The starting design is an antibody Fv modelled against a DUF4314 domain-containing protein from the Terrabacteria group, which it meets mostly through its VH loops. All structures and outcomes here come from computer predictions of the interface, not from measurement.

Target sequence: MLKPGTWVKLIHMSDPYAPVPAGTYGIVTFIDSMGTAHVAWENGSSLGLIPGEDEFEIVADLAEIQGKSTG

Starting design: VH: QVQLVQSGAEVKKPGASVKVSCKASGYLFALYIMHWVRQAPGQGLEWMGYIVPRLRNIKYNEKFKGKATMTSDTSASTAYMELSSLRSDDTAVYYCARQLNSTESLDYWGQGTTVTVSS VL: DIVMTQSPSTLSASVGDRVTITCKASQSVGDDLAWYQQKPGKAPKLLISDASTLQSGVPSRFSGSGSGTEFTLTISSLQPDDFATYFCQQYADPTLTFGQGTKLEIK

Predicted structure:
């Protein structure tokens, strides 16, 4: 279950228009009343995740992200 | 041991600016959401907004857009909040606070920075 | 914005008393509610998240209950350390809001 403050890694996004690339990291900022997870992605996108429709991993070990700066 | 250590008290005249710092230690600063909360004298708590330092993703409470500017320096593990065009009703204690990963509750708080605006 | 209203504004009580503080939301917040304790000149301290989950290190005499629009913080037997101001906070909405506070004083 996604919660605000959770880091995720995208596996597959079903949105056919300008999807977030697979492998992109993001942080969940808000879960709306429809169950959509609002995410701030490292690529600058704000496209939401729909649990059950989009494929993603929850990042359990934040060290996975820490050393990987793209900025 | 998570710590948030804020800069010292400031006394300012109306029209000036102030920049409050919040230095974090004991956790992965860049990967946790940092909030700012103010408390006017004798008043309750008011949420001002947050920053995600690694992404520089920022959300402001609409009330403080144009007043507050949030930034961070990940190499120094420090969050900043600048208040512009200070007025007497900006007098308050300003807190930084870290978001608990599983909620939007605030599990660690800085000691607060008192900003006093007087003529 | 979701308005959080606490009652009472001030509560006088004695060591050993059981006290209850109420927080009402202007619309449903589900279980997305936290409670904080604040002593004069100090930062708030998180007591409870998700309406009823006690933070590590918080004494078990503190408990939270409720869901939706009405929530309570209960202290089962007041200790001298418990005289403080208590705030609720909702996080169901992107704009976070706090209750106005309840000051718990020595009678």
């Amino acid at each position: 279950m996604l919660k605000p403050g959770t880091w995720v890694k995208l596996i597959h996004m079903s949105d056919p228009y300008a999807p977030v690339p697979a492998g992109t990291y993001g942080i969940v900022t808000f879960i709306d009343s429809m169950g959509t997870a609002h995410v701030a992605w490292e690529n600058g996108s704000s496209l939401g995740l729909i649990p059950g429709e989009d494929e993603f991993e929850i990042v359990a070990d934040l060290a996975e992200i820490q050393g990987k700066s793209t900025g | 041991q998570v710590q948030l250590v804020q800069s010292g008290a400031e006394v300012k005249k109306p029209g000036a600016s102030v920049k409050v710092s919040c230095k974090a230690s004991g956790y992965l600063f860049a990967l946790y959401i940092m909030h700012w909360v103010r408390q006017a004298p004798g008043q309750g708590l008011e949420w001002m907004g947050y920053i995600v330092p690694r992404l520089r993703n920022i959300k402001y409470n609409e009330k403080f857009k144009g007043k507050a500017t949030m930034t961070s320096d990940t190499s120094a593990s420090t969050a900043y909040m600048e208040l512009s065009s200070l007025r007497s009703d900006d007098t308050a204690v300003y807190y930084c606070a870290r978001q608990l990963n599983s909620t939007e509750s605030l599990d660690y708080w800085g000691q607060g920075t008192t900003v006093t605006v007087s003529s | 914005d979701i308005v959080m209203t606490q009652s009472p504004s001030t509560l006088s009580a004695s060591v050993g008393d059981r006290v209850t503080i109420t927080c009402k939301a202007s619309q449903s917040v589900g279980d997305d509610l936290a409670w904080y304790q604040q002593k004069p000149g100090k930062a708030p301290k998180l007591l409870i998240s998700d309406a009823s989950t006690l933070q590590s290190g918080v004494p078990s005499r503190f408990s939270g209950s409720g869901s939706g629009t009405e929530f309570t913080l209960t202290i089962s037997s007041l200790q001298p350390d418990d005289f403080a101001t208590y705030f609720c906070q909702q996080y169901a909405d992107p704009t976070l809001t706090f209750g106005q506070g309840t000051k718990l004083e020595i009678k």

Numbering runs sequentially along each chain, and binder residues are marked VH or VL. In CDR-H1, VH L28, L31 and Y32 lie against a target helix bearing L62, I65 and Q66, and VH L31 also packs against target W7 and makes a backbone hydrogen bond to it. VH I33, V52, L55 and N57 cover the target's strand residues W7, I27 and A40, while VH R54 forms a salt bridge with target E42. VH E104 rests on target P4, and VL P94 on target F30. Each mutant is compared with the best design so far, called the reference.

## Mutant 1

Problem: In your opinion, does VH L55R/N101Q push the binder's predicted affinity up or down?

Solution: Down. In CDR-H2, the arginine gains a salt bridge with target E42 and a hydrogen bond to the target W41 backbone, but gives up leucine's packing on target W7. The CDR-H3 glutamine reaches target L62. Elsewhere, new polar contacts form, while VH R54 and N57 lose packing on target I65 and A40, respectively. The polar gains apparently do not repay the lost nonpolar contact, and the reference stays.

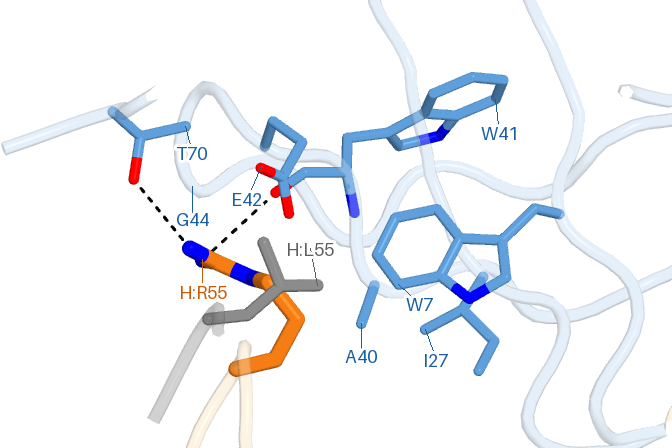
VH L55R near target W7, W41 and E42, with the old side chain gray, the new one orange and target residues blue. In every panel, a dashed line is a polar contact in that particular model; the discussion ignores those that don't recur across predictions.

## Mutant 2

Problem: How is the computed thermodynamic favourability of binding affected by VH L31W/V52L?

Solution: It falls steeply. In the reference, VH L31 sits among target W7, L62 and I65, and VH V52 lies on target I27. The mutant cannot be placed reliably, so there are no new contacts to inspect. Tryptophan may be too bulky for that space, but either edit could be responsible.

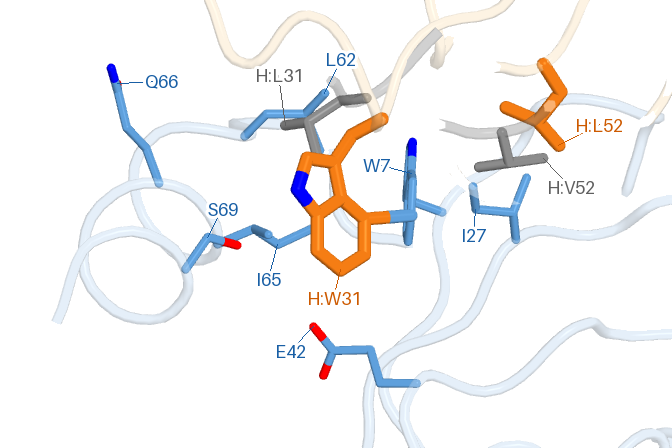
VH L31W/V52L with target W7, I27, L62 and I65.

## Mutant 3

Problem: Does VH N57D/N101I reduce the binder's predicted affinity for the target?

Solution: No, it leaves it about as is. Aspartate, close to asparagine in shape, keeps the contact with target A40. Isoleucine only brushes target P4, G5 and T6, as its predecessor does, and grazes L62 too. Neither edit is kept.

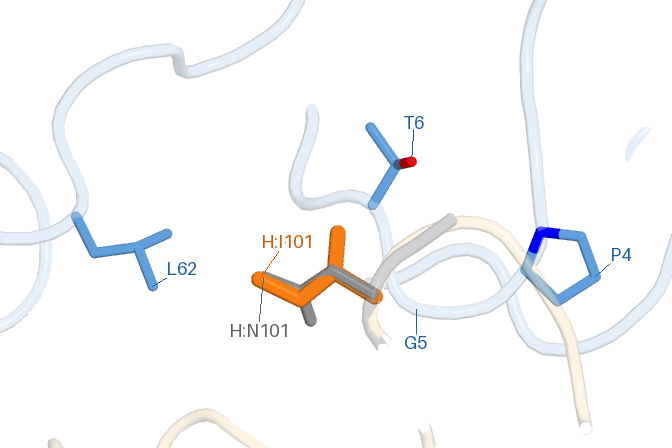
VH N101I beside target P4, G5, T6 and L62.

## Mutant 4

Problem: Is VH Y32H/S102T expected to bind more tightly than the reference?

Solution: No, about as tightly. The smaller histidine ring loosens the contact with target L62, and VH R54 stops packing against target I65. Threonine, like serine, makes only glancing contact around target K3. The lost packing seems dispensable here, and the reference is unchanged.

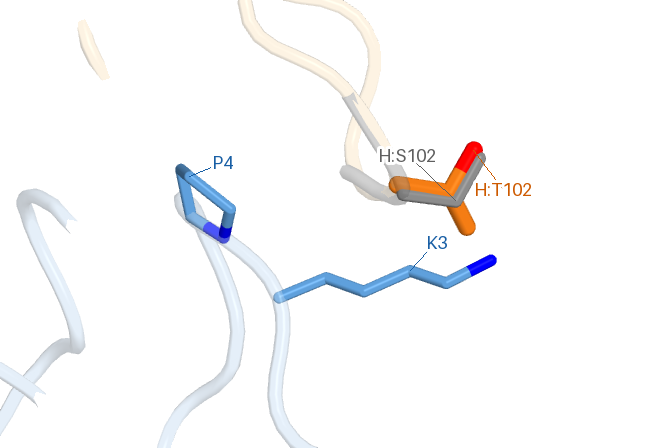
VH S102T beside target K3 and P4.

## Mutant 5

Problem: Which way would you say VL D93T/P94D moves the modelled affinity?

Solution: Neither way, it seems. In CDR-L3, position 93 still skims target F30, and aspartate at 94 leans on that ring as proline does. The pair effectively shifts a negative charge by one residue while preserving the contacts. It is not carried forward.

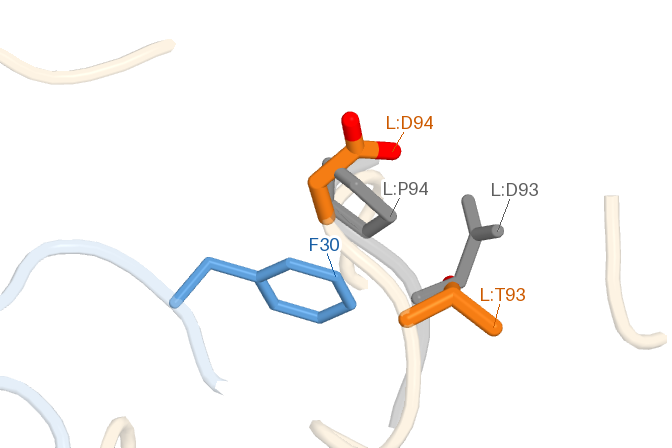
VL D93T/P94D next to target F30.

## Mutant 6

Problem: What does VH V52I/S102G do to the predicted favourability of binding?

Solution: It goes up, and this mutant becomes the reference. Isoleucine stays on target I27, keeping valine's branch at the beta carbon while adding nonpolar surface. Where serine only grazes target K3 and P4, glycine makes a backbone-to-backbone hydrogen bond with P4, perhaps because it lets CDR-H3 bend more freely. Either edit, or both, could supply the gain.

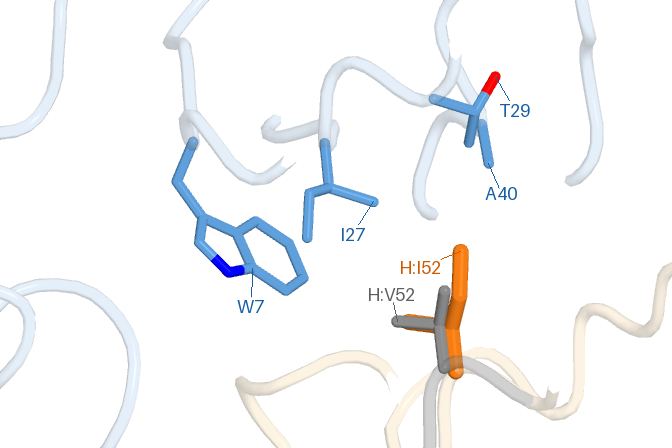
VH V52I among target W7, I27, T29 and A40.

## Mutant 7

Problem: Does VH I52F/G102Y lower the computed affinity?

Solution: Yes, greatly. The edits replace the residue lying on target I27 and the one hydrogen-bonded to target P4, and no dependable bound arrangement emerges. Aromatic rings may crowd these sites, or CDR-H3 may need glycine's flexibility, but there are no contacts to confirm either idea.

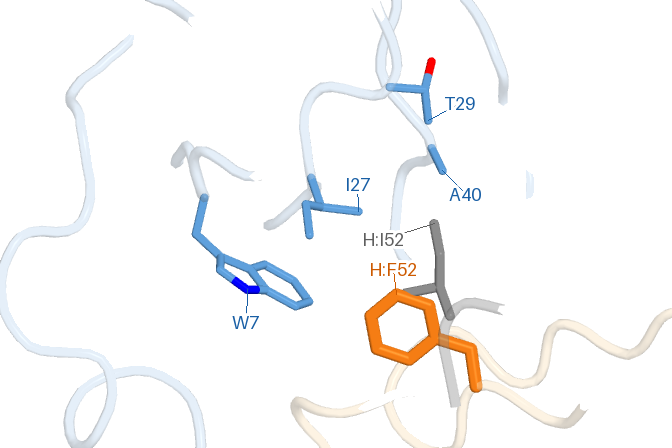
VH I52F with target W7, I27, T29 and A40.

## Mutant 8

Problem: Does VH E104I/L106F bind more tightly than the reference in the model?

Solution: Yes, tighter binding is predicted, and both CDR-H3 edits are kept. Isoleucine takes over glutamate's packing on target P4, whose nonpolar ring plausibly suits an uncharged neighbour. VH 106 has no lasting target contact before or after, so any contribution from it is probably indirect. The gain comes although VH Y32 loses its packing on target L62.

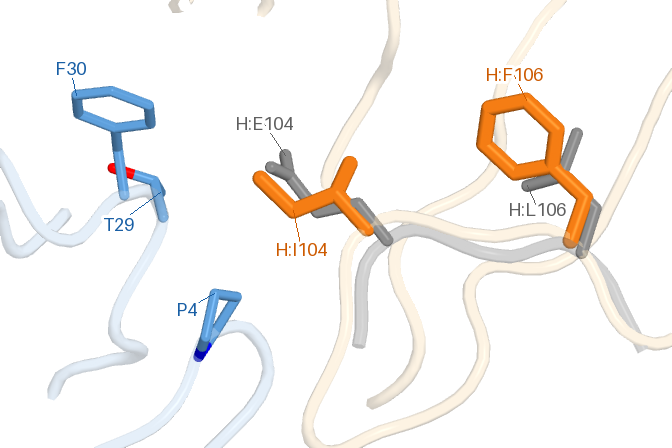
VH E104I/L106F with target P4, T29 and F30.

## Mutant 9

Problem: Would you expect VH L28Y/N101V to push the predicted affinity up or down?

Solution: Up, so both edits join the reference. On the target helix, tyrosine keeps leucine's contacts with L62 and Q66 and adds A63. VH L31 now reaches target Q66, and VH Y32 regains target L62. Valine only brushes target P4, G5 and T6, whereas the reference's asparagine packs against G5. Broader helix coverage may help, but so may an effect of valine on loop shape.

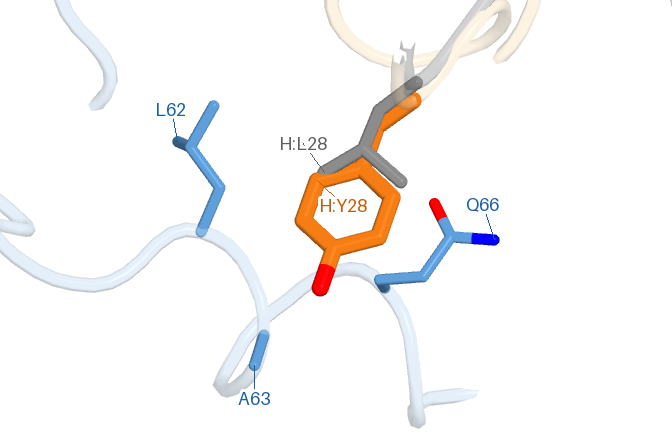
VH L28Y against target L62, A63 and Q66.

## Mutant 10

Problem: How does the computed favourability of binding respond to VH L55G/VL D93V?

Solution: It goes down. VH L55 in the reference spans target W7, A40, W41 and E42, whereas glycine has only a faint contact with target T70. VH R54 gains packing on target E42, and VL 93 remains at the fringe of target F30. Losing leucine's cover over the strands is the likelier cause.

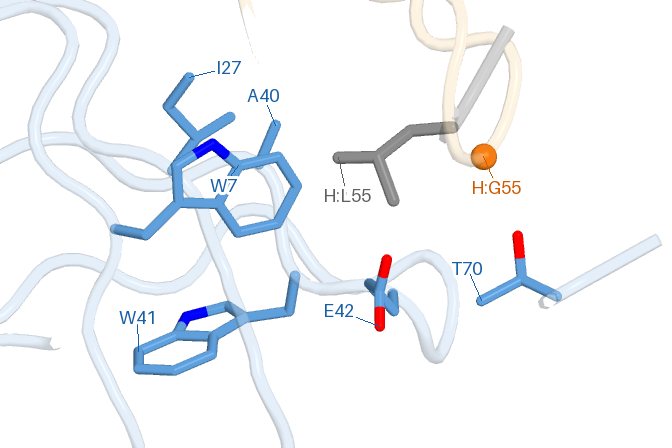
VH L55G with target W7, A40, W41, E42 and T70.

## Mutant 11

Problem: Does VH L55Y/N57Y reduce the expected affinity?

Solution: Yes, it does. Tyrosine at VH 55 keeps all of leucine's partners and adds a hydrogen bond to the target A40 backbone, while VH 57 still rests on A40. The contacts do not explain the loss, though two large rings so close together might strain CDR-H2.

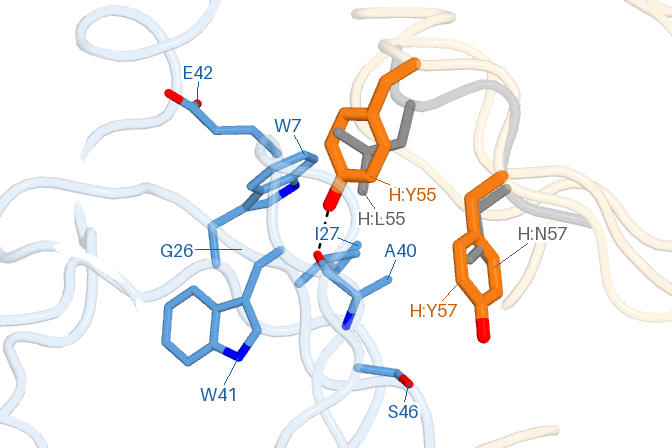
VH L55Y/N57Y near target W7, A40, W41 and E42.

## Mutant 12

Problem: Is VH I52L/VL P94S predicted to hold the target more tightly than the reference does?

Solution: No, less tightly. Leucine keeps target I27 and adds W7, and serine stays on target F30, so no partner is lost. Leucine at VH 52 also appears in mutant 2, hinting that this site prefers beta-branching. Giving up proline's rigidity in CDR-L3 could contribute as well.

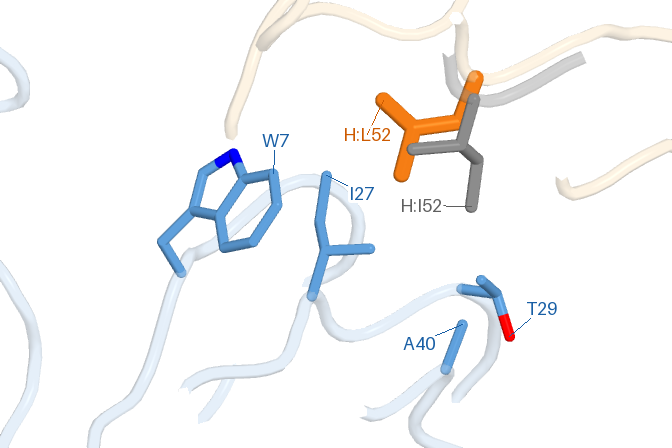
VH I52L among target W7, I27, T29 and A40.

## Mutant 13

Problem: What is your view: does VH I104P/VL P94D send the modelled affinity up or down?

Solution: Down. Packing on target P4 and F30 persists, so the contacts offer no clear cause. Because VL P94D is tolerated in mutant 5, albeit with a different companion edit, suspicion falls on the new proline, which restricts the CDR-H3 backbone and removes an amide hydrogen.

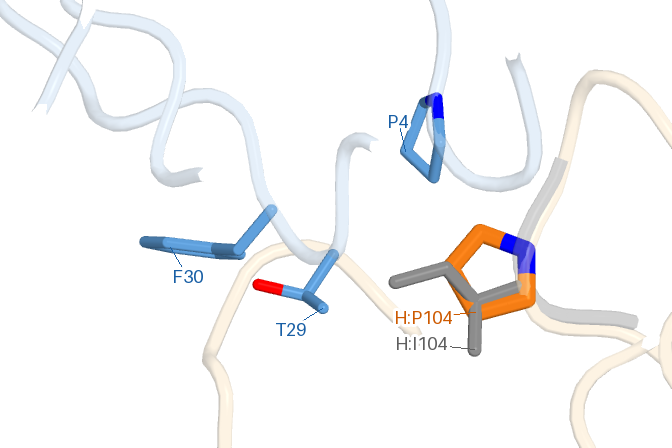
VH I104P with target P4, T29 and F30.

## Mutant 14

Problem: How does VH V101Q/T103F affect the predicted thermodynamics of binding?

Solution: Binding is computed to be less favourable. Both CDR-H3 positions touch the target only lightly around P4, before and after, with glutamine also grazing target L62. The larger side chains may disturb the loop without gaining firm packing. Glutamine at VH 101 features in mutant 1 too, but is never tested alone.

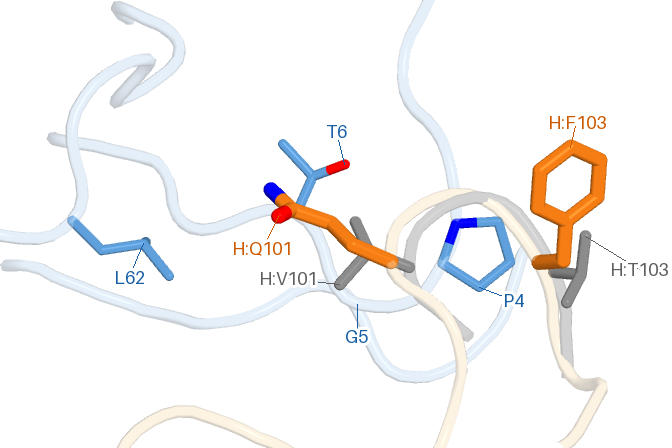
VH V101Q/T103F beside target P4, G5, T6 and L62.

## Mutant 15

Problem: Does VH Y28L/N57Y weaken the predicted affinity?

Solution: No, it stays much the same, and the reference is retained. Leucine gives up target A63 but holds L62 and Q66, and tyrosine takes asparagine's place on target A40. Unless the edits offset each other, this suggests that VH N101V matters in mutant 9, and that VH L55Y is the main liability in mutant 11.

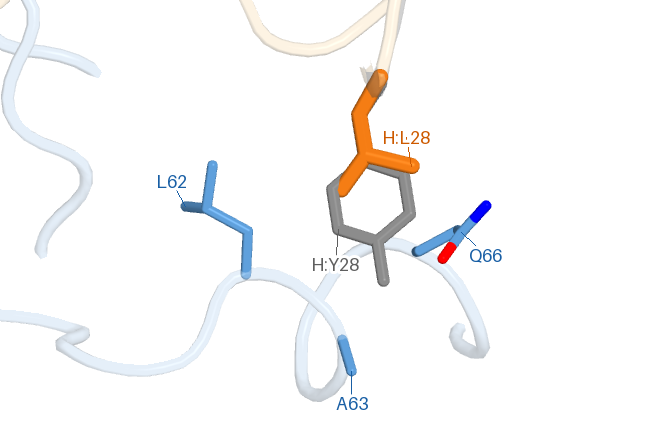
VH Y28L against target L62, A63 and Q66.

## Mutant 16

Problem: Is VH A30G/V101T computed to bind more tightly than the reference?

Solution: No, about equally, so neither edit is adopted. Glycine in CDR-H1 just reaches target W7, where alanine has no consistent target contact. Threonine, shaped much like valine, keeps the same light touch on target P4, G5 and T6, which may explain the lack of change.

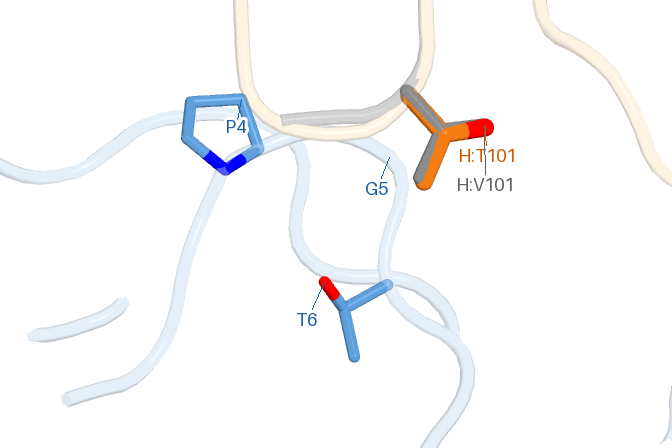
VH V101T beside target P4, G5 and T6.

## What the target wants

The best design overall is mutant 9, which carries VH L28Y/V52I/N101V/S102G/E104I/L106F with VL unchanged, and is predicted to bind far better than the start.

Final design: VH: QVQLVQSGAEVKKPGASVKVSCKASGYYFALYIMHWVRQAPGQGLEWMGYIIPRLRNIKYNEKFKGKATMTSDTSASTAYMELSSLRSDDTAVYYCARQLVGTISFDYWGQGTTVTVSS VL: DIVMTQSPSTLSASVGDRVTITCKASQSVGDDLAWYQQKPGKAPKLLISDASTLQSGVPSRFSGSGSGTEFTLTISSLQPDDFATYFCQQYADPTLTFGQGTKLEIK

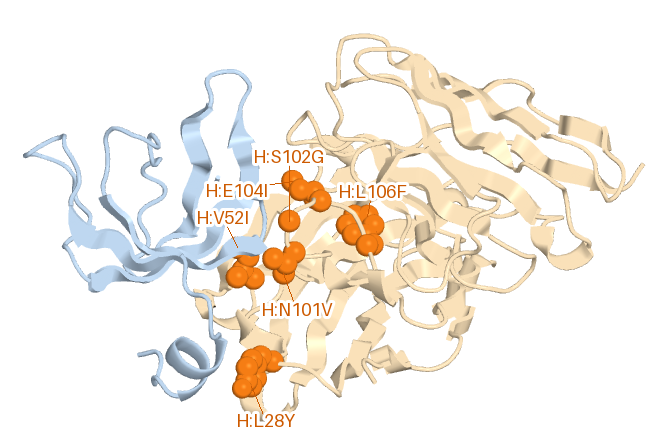
The whole final complex, with the target pale blue, the binder pale orange and side chains that differ from the start as orange spheres.

The predictions favour medium-sized nonpolar side chains over the target's W7, I27 and A40 surface: leucine at VH 31 and 55, and isoleucine at VH 52. VH I33 and R54, never varied, also carry the confidently modelled final interface. The former lies on target I27, and the latter pairs with target E42 and hydrogen-bonds to the target backbone at I65 and K68. The target helix accepts tyrosine or leucine at VH 28.

Around target P4, the favoured combination is glycine at VH 102 for a backbone hydrogen bond and isoleucine at VH 104 for packing, accompanied by a small beta-branched residue at VH 101 and phenylalanine at VH 106. VH 32, VH 57 and the VL residues beside target F30 appear to allow some variation.

Since the edits come in pairs, individual preferences remain inferences. The predictions argue most strongly against large aromatics at VH 31, 52 and 102. They also disfavour leucine at VH 52, glutamine at VH 101, proline at VH 104, and replacing VH L55 with glycine, arginine or tyrosine, even when the replacement adds a hydrogen bond.